Antibody mutants against a Leptospiraceae thioesterase

The target is a thioesterase from a Leptospiraceae bacterium: MIYYPVEVRFQDLDAFGHVNNAIFLTYCEQARVRYYDSLFPLKSALDFPFLLVHAELDYKKPVTILDQVEVGIGVGRIGGASWDFHYEVRNQKDGFIHCSARTVQAYWDHEKQSTAPIRADLRSALEKGIFKGK

Starting Fv (chains H: and L:, each numbered sequentially; unprefixed residues are the target's): VH: QVQLVQSGAEVKKPGSSVKVSCKASGGSSNDDFSSWVRQAPGQGLEWMGRINTDSGNTNYAQKFQGRVTITADKSTSTAYMELSSLRSEDTAVYYCARDQIHYLPGFLFFFMDVWGQGTAVTVSS VL: DIQMTQSPSSLSASVGDRVTITCRASQSILNYLSWYQQKPGKAPKLLIYAASRLQSGVPSRFSGSGSGTDFTLTITSLQPEDFATYYCQQTLEAPFTFGQGTKVEIK

Predicted starting complex, target first:
Amino acid sequence: MIYYPVEVRFQDLDAFGHVNNAIFLTYCEQARVRYYDSLFPLKSALDFPFLLVHAELDYKKPVTILDQVEVGIGVGRIGGASWDFHYEVRNQKDGFIHCSARTVQAYWDHEKQSTAPIRADLRSALEKGIFKGK
Amino acid sequence: QVQLVQSGAEVKKPGSSVKVSCKASGGSSNDDFSSWVRQAPGQGLEWMGRINTDSGNTNYAQKFQGRVTITADKSTSTAYMELSSLRSEDTAVYYCARDQIHYLPGFLFFFMDVWGQGTAVTVSS
Amino acid sequence: DIQMTQSPSSLSASVGDRVTITCRASQSILNYLSWYQQKPGKAPKLLIYAASRLQSGVPSRFSGSGSGTDFTLTITSLQPEDFATYYCQQTLEAPFTFGQGTKVEIK
Repeated sequence: MIYYPVEVRFQDLDAFGHVNNAIFLTYCEQARVRYYDSLFPLKSALDFPFLLVHAELDYKKPVTILDQVEVGIGVGRIGGASWDFHYEVRNQKDGFIHCSARTVQAYWDHEKQSTAPIRADLRSALEKGIFKGK
Repeated sequence: QVQLVQSGAEVKKPGSSVKVSCKASGGSSNDDFSSWVRQAPGQGLEWMGRINTDSGNTNYAQKFQGRVTITADKSTSTAYMELSSLRSEDTAVYYCARDQIHYLPGFLFFFMDVWGQGTAVTVSS
Repeated sequence: DIQMTQSPSSLSASVGDRVTITCRASQSILNYLSWYQQKPGKAPKLLIYAASRLQSGVPSRFSGSGSGTDFTLTITSLQPEDFATYYCQQTLEAPFTFGQGTKVEIK
């Protein structure tokens, strides 16, 4: 997995001072953008070809404003027009996993406004990034 | 709370270079994108370029291509902008800013939500 | 490059006035537009992104509208702290160009 530091913001928190459950998807989303840009530098907002079609999260321990966390992202199964990412939101100090996640992305063609088969260069990059079992 | 602290004012001669630093303060290391903007005296804002601090990938405005170099050092949470072959029209305040990413399905937004205090650079003979 | 043109270049207004500033893009930028406020000697401050979304901590008297090529920033009841220069910025594609600015001055 590749790990990206995450900023926990006051607006991320619920009334109990814990990161809102839905905000963990925002952290995963930030990781997807950083992952893609590192491979294919974005010049336009329309160059980002990921359409999220499914998400699953397991919440293990609340995150607070005092926690220093990072999100790991790795590639799972790759289909014709869609693929999996796996995530872990872990504590930077001790490696404790606060949340684990899986998302399914479809390749989005902005010109056609539709899903499409994964672009060949992106497929090649995803294949190199496949996360293997521990 | 993240703050961006820039290096101090500089006076430079034509033909020289300037390197401005921008350090993230407040203990956060989540500098994913850093943008640079300048403002000549009495003028508007001019976007110069940005860096992805994870990869080192840069994007420069064509006007500055070949003269500007933006770099980042993640170990110190510091970004740098170097402008070479200085001319009098490069006299300006130079700002760094953090690019915030917001993704909605089909929409990817970058916006500069935290700005440094600015660094005045004067180019004179 | 996408050119951003603001109108007017400057305006004079009184406290309590409704102020409207326009920004036009040379080509469609959808809703990829931000508005900034800048006071003399200070860094710009983000007010609005995605054409109409108010940044956290920004007073509700500020609003943005528009899409495509024509955009508007509105201040519904001008306050003393709102006398500043306002910039639009397109955020669709690099270079992420700014408008030339609109100075709002006390009448």

All structures and outcomes here are computed predictions, and no binding has been measured.

1. Problem: H:Asp32, in CDR-H1, grazes Arg34. Is mutating it to Pro a predicted gain or loss for binding? Solution: Seemingly a gain, making this the current lead. Proline packs against Arg34, and H:Asn30 gains a hydrogen bond to Val6's backbone. The rigid ring may steady the loop.

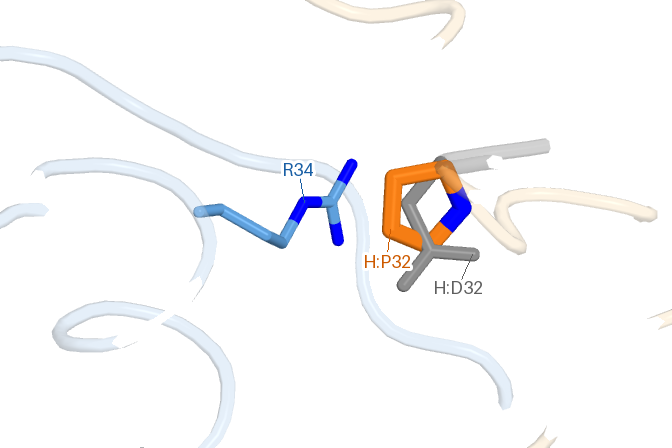
H:Asp32 to Pro beside Arg34, with the old side chain gray, the new orange and the target blue. Throughout, dashed lines are the polar contacts of just the one model drawn; the description keeps to bonds found in a majority of the models.

2. Problem: H:Asn30 contacts Pro5, Val6 and Arg34, H:Phe33 meets Asp37, H:Ser55 meets Ser38, and H:Gly106 brushes His110. Does mutating them to Met, Arg, Leu and His, respectively, reduce predicted affinity? Solution: Yes, sharply. No reliable pose emerges, so the cause cannot be traced.

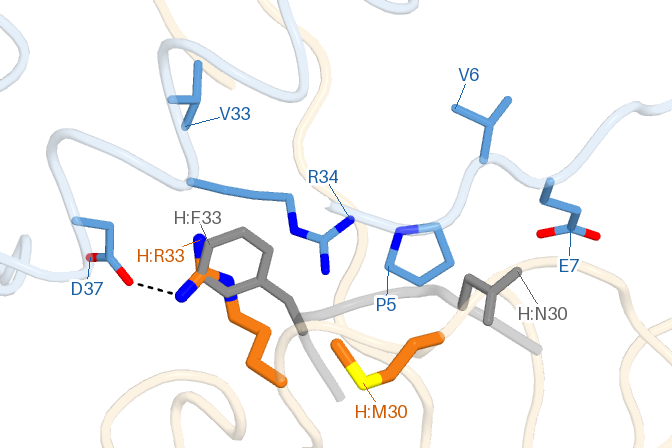
H:Asn30 to Met and H:Phe33 to Arg, with Pro5, Val6, Arg34 and Asp37.

3. Problem: H:Pro32 rests on Arg34, while L:Leu92 rests on Leu46 and makes backbone hydrogen bonds with Ser44 and Ala45. Quick check on H:Pro32 to Tyr with L:Leu92 to Thr: predicted gain, loss or wash? Solution: A large loss. Tyrosine still meets Arg34; threonine keeps the bonds but loses Leu46. Lost hydrophobic packing, a looser CDR-H1 or both could be responsible.

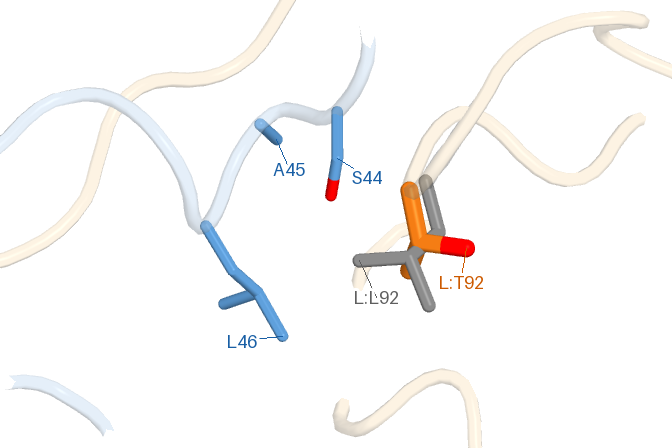
L:Leu92 to Thr, with Ser44, Ala45 and Leu46.

4. Problem: H:Asn30 bonds to Val6, H:Ser55 meets Ser38, and H:Phe110 and L:Phe96 skim Val33 and Lys43. Would you expect mutating them to Ser, Arg, Ile and Leu, respectively, to help or hurt? Solution: It hurts the prediction badly. Serine bonds to the backbone from Pro5 to Glu7 and arginine retains Ser38, but the other two lose touch. The phenylalanines may support the loops.

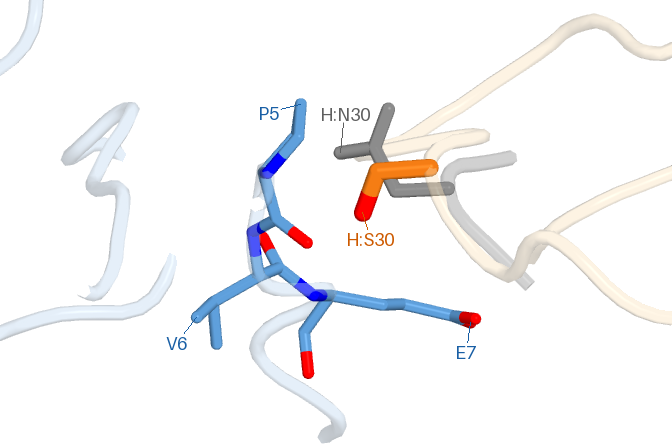
H:Asn30 to Ser, with Pro5, Val6 and Glu7.

5. Problem: H:Asn30 bonds to Val6, H:Asp31 lies near like-charged Glu7, H:Leu108 covers Val33 and Phe48, and L:Leu92 covers Leu46. Does mutating them to Gln, Phe, Lys and Ala, respectively, lower modelled affinity? Solution: Yes, greatly, and the pose becomes uncertain. Lysine on a hydrophobic patch is one suspect among several.

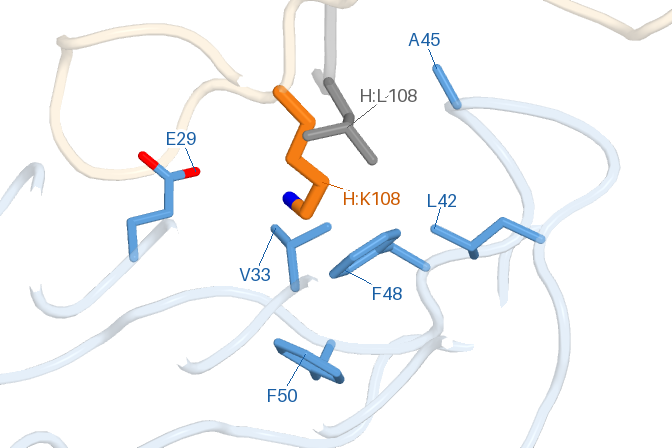
H:Leu108 to Lys, with Glu29, Val33, Ala45 and Phe48.

6. Problem: H:Phe33 leans on Asp37, and L:Ser56 grazes Gln11. H:Phe33 to Trp with L:Ser56 to Leu: computed gain, loss or wash? Solution: A wash, and neither is kept. Tryptophan adds Val33, Arg34 and a hydrogen bond to Asp37; leucine remains marginal. H:Tyr103 meanwhile loses Phe48 and its bonds to Glu29 and Phe50, perhaps cancelling any benefit.

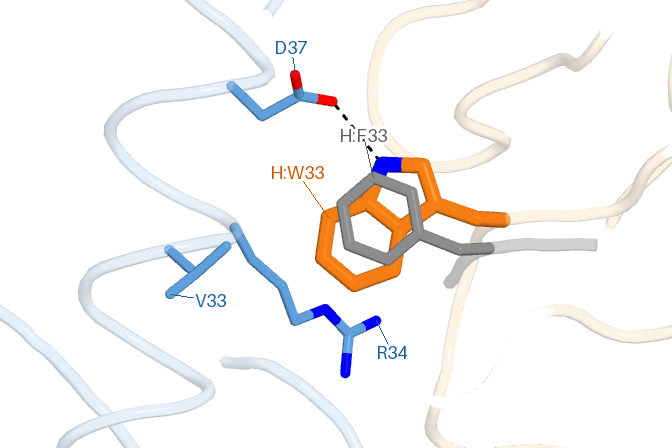
H:Phe33 to Trp, with Val33, Arg34 and Asp37.

7. Problem: L:Ala94, in CDR-L3, pairs backbone to backbone with Lys43. Is L:Ala94 to Glu a predicted gain or loss? Solution: Seemingly neither, so the current lead stands. Glutamate keeps that bond and packs along Lys43 without forming a salt bridge. Burying some charge may offset the added contact.

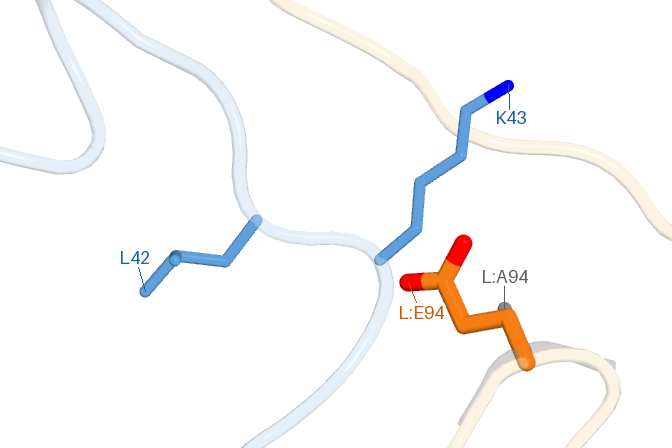
L:Ala94 to Glu, with Leu42 and Lys43.

8. Problem: In CDR-H3, H:Ile101 sits on Val33 and H:Gly106 brushes His110. Does H:Ile101 to Ser with H:Gly106 to Arg weaken predicted binding? Solution: Yes, it does. Arginine reaches Leu51 and Trp108, but serine nearly loses Val33. Giving up that hydrophobic contact, or glycine's flexibility, may outweigh the new reach.

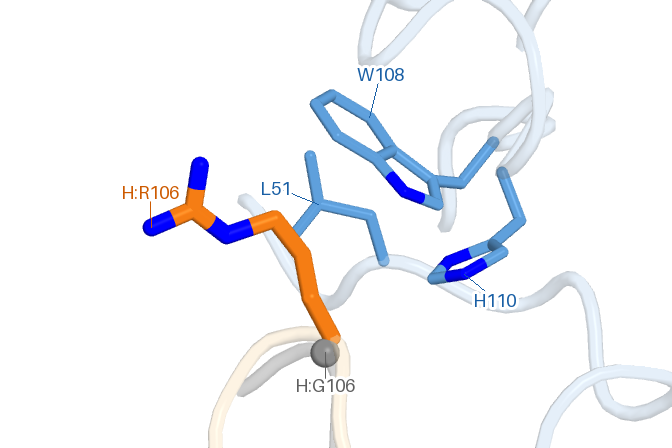
H:Gly106 to Arg, with Leu51, Trp108 and His110.

9. Problem: H:Gln100 has only slight contact with Arg9, and L:Ala94 bonds to Lys43's backbone. H:Gln100 to Tyr with L:Ala94 to Gln: modelled gain, loss or wash? Solution: Gain, and both carry forward. Tyrosine packs on Arg9 and hydrogen-bonds to Gln30. Glutamine lies along Lys43 and, unlike glutamate, bonds to Leu42's backbone, plausibly because its amide is a donor. Either could account for the improvement.

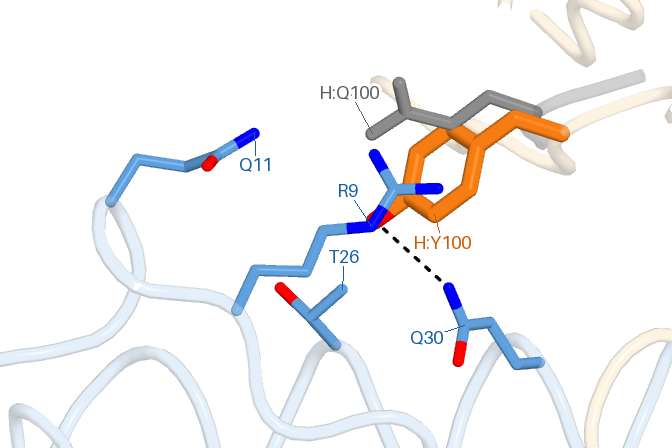
H:Gln100 to Tyr, with Arg9, Gln11, Thr26 and Gln30.

10. Problem: H:Ser28 and H:His102 lack stable contacts, H:Asn59 skims Pro41 to Lys43, and H:Tyr103 touches Glu29 and Phe48 and bonds to Phe50's backbone. Would you predict gain or loss from H:Ser28 to Asn, H:Asn59 to Phe, H:His102 to Gly and H:Tyr103 to Phe? Solution: Seemingly a gain, giving a new current lead. H:Asn28 bonds to Val6's backbone, H:Phe59 packs on Lys43, and H:Phe103 shifts onto Thr26, Glu29, Gln30 and Val33. Glycine touches nothing steadily but may let CDR-H3 settle against that helix. Their individual shares are unknown.

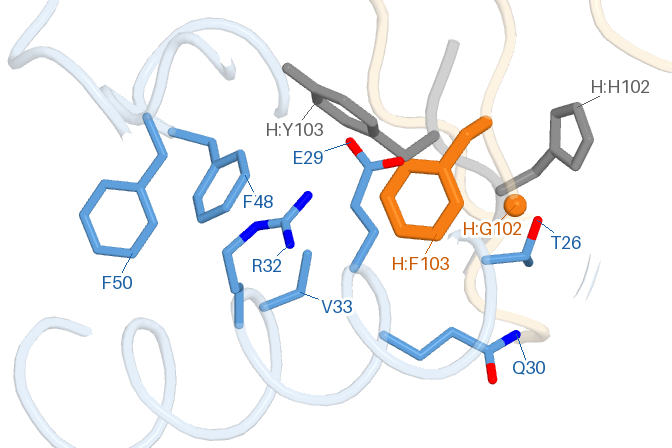
H:Tyr103 to Phe and H:His102 to Gly, with Thr26, Glu29, Gln30, Val33 and Phe48.

11. Problem: H:Asn52 hydrogen-bonds to Asp37; H:Ile101 packs on Gln30, Val33 and Arg34, its backbone bonding to Gln30. Does H:Asn52 to Ser with H:Ile101 to Pro reduce expected affinity? Solution: Yes. Serine scarcely reaches Asp37, and proline only grazes Val33. Serine is probably too short, while proline has no backbone NH to donate.

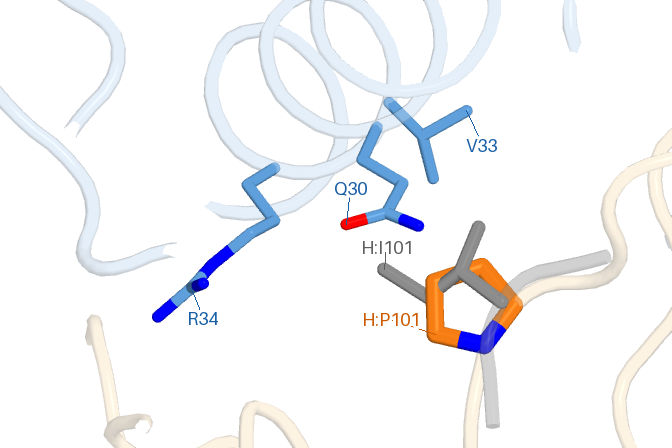
H:Ile101 to Pro, with Gln30, Val33 and Arg34.

12. Problem: H:Arg50, in CDR-H2, lightly touches Leu42. H:Arg50 to Tyr: predicted gain, loss or wash? Solution: A large loss. Tyrosine skims Asp37 and Leu42, and H:Ile101 slips off Arg34. These small shifts explain little, though positive charge near Asp37 may matter.

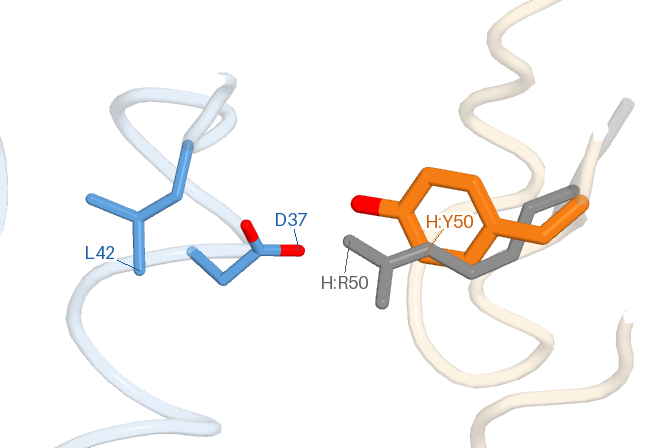
H:Arg50 to Tyr, with Asp37 and Leu42.

13. Problem: H:Leu108 covers Val33 and Phe48. Is H:Leu108 to Asn a computed gain or loss? Solution: Seemingly a loss. Asparagine touches both, plus Glu29, but forms no hydrogen bond to the target. A polar amide probably suits this hydrophobic patch poorly.

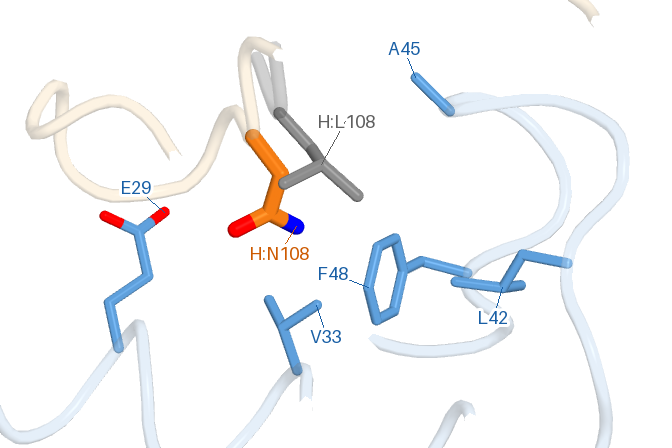
H:Leu108 to Asn, with Glu29, Val33 and Phe48.

14. Problem: H:Pro105 and H:Phe111, in CDR-H3, make no lasting target contact. Does H:Pro105 to Asp with H:Phe111 to Tyr reduce predicted affinity? Solution: No, it raises it, and both are kept. Aspartate stays clear of the target and tyrosine just brushes Arg9, so the contacts leave the gain unexplained.

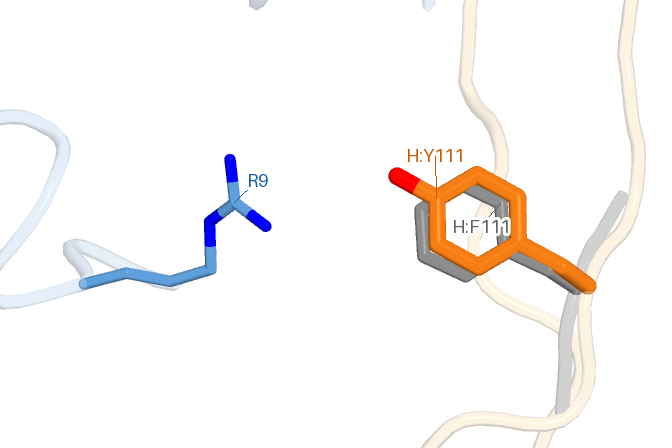
H:Phe111 to Tyr beside Arg9.

The best design combines mutants 1, 9, 10 and 14 and is predicted to bind far better than the start: VH: QVQLVQSGAEVKKPGSSVKVSCKASGGNSNDPFSSWVRQAPGQGLEWMGRINTDSGNTFYAQKFQGRVTITADKSTSTAYMELSSLRSEDTAVYYCARDYIGFLDGFLFFYMDVWGQGTAVTVSS VL: DIQMTQSPSSLSASVGDRVTITCRASQSILNYLSWYQQKPGKAPKLLIYAASRLQSGVPSRFSGSGSGTDFTLTITSLQPEDFATYYCQQTLEQPFTFGQGTKVEIK

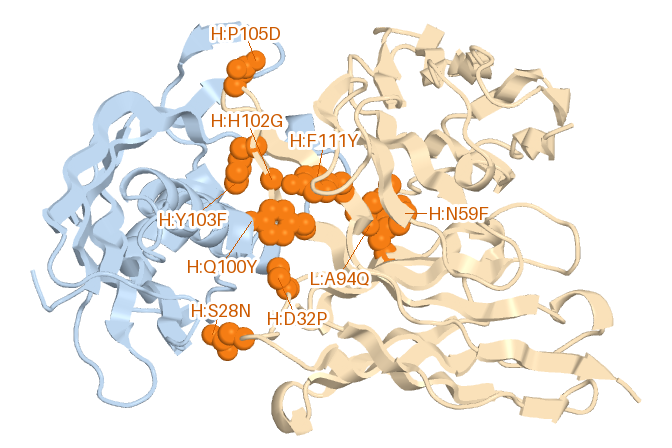
The final complex, with the target pale blue, the binder pale orange and mutated side chains as orange spheres.

The predictions favor nonpolar side chains over Val33: H:Ile101, H:Phe103 and especially H:Leu108, which also covers Phe48. They favor Pro at H:32 against Arg34 and, with less certain individual credit, aromatics at H:100 and H:59 against Arg9 and Lys43. On the light chain, L:Leu92 covers Leu46, and the Leu42 to Ala45 stretch takes backbone hydrogen bonds, including one from the amide of L:Gln94. Amides at H:28 and H:52 bond to Val6 and Asp37, while salt bridges from H:Asp54 to Arg34 and H:Arg98 to Glu7 persist in the final model, never directly tested.

The predictions argue against polar residues at H:108 and against trading H:Arg50 for Tyr, despite its slight contact. Every mutant replacing H:Asn30, H:Ile101 or L:Leu92 also fares worse, though always alongside other mutations. Added contacts alone do not ensure a predicted gain.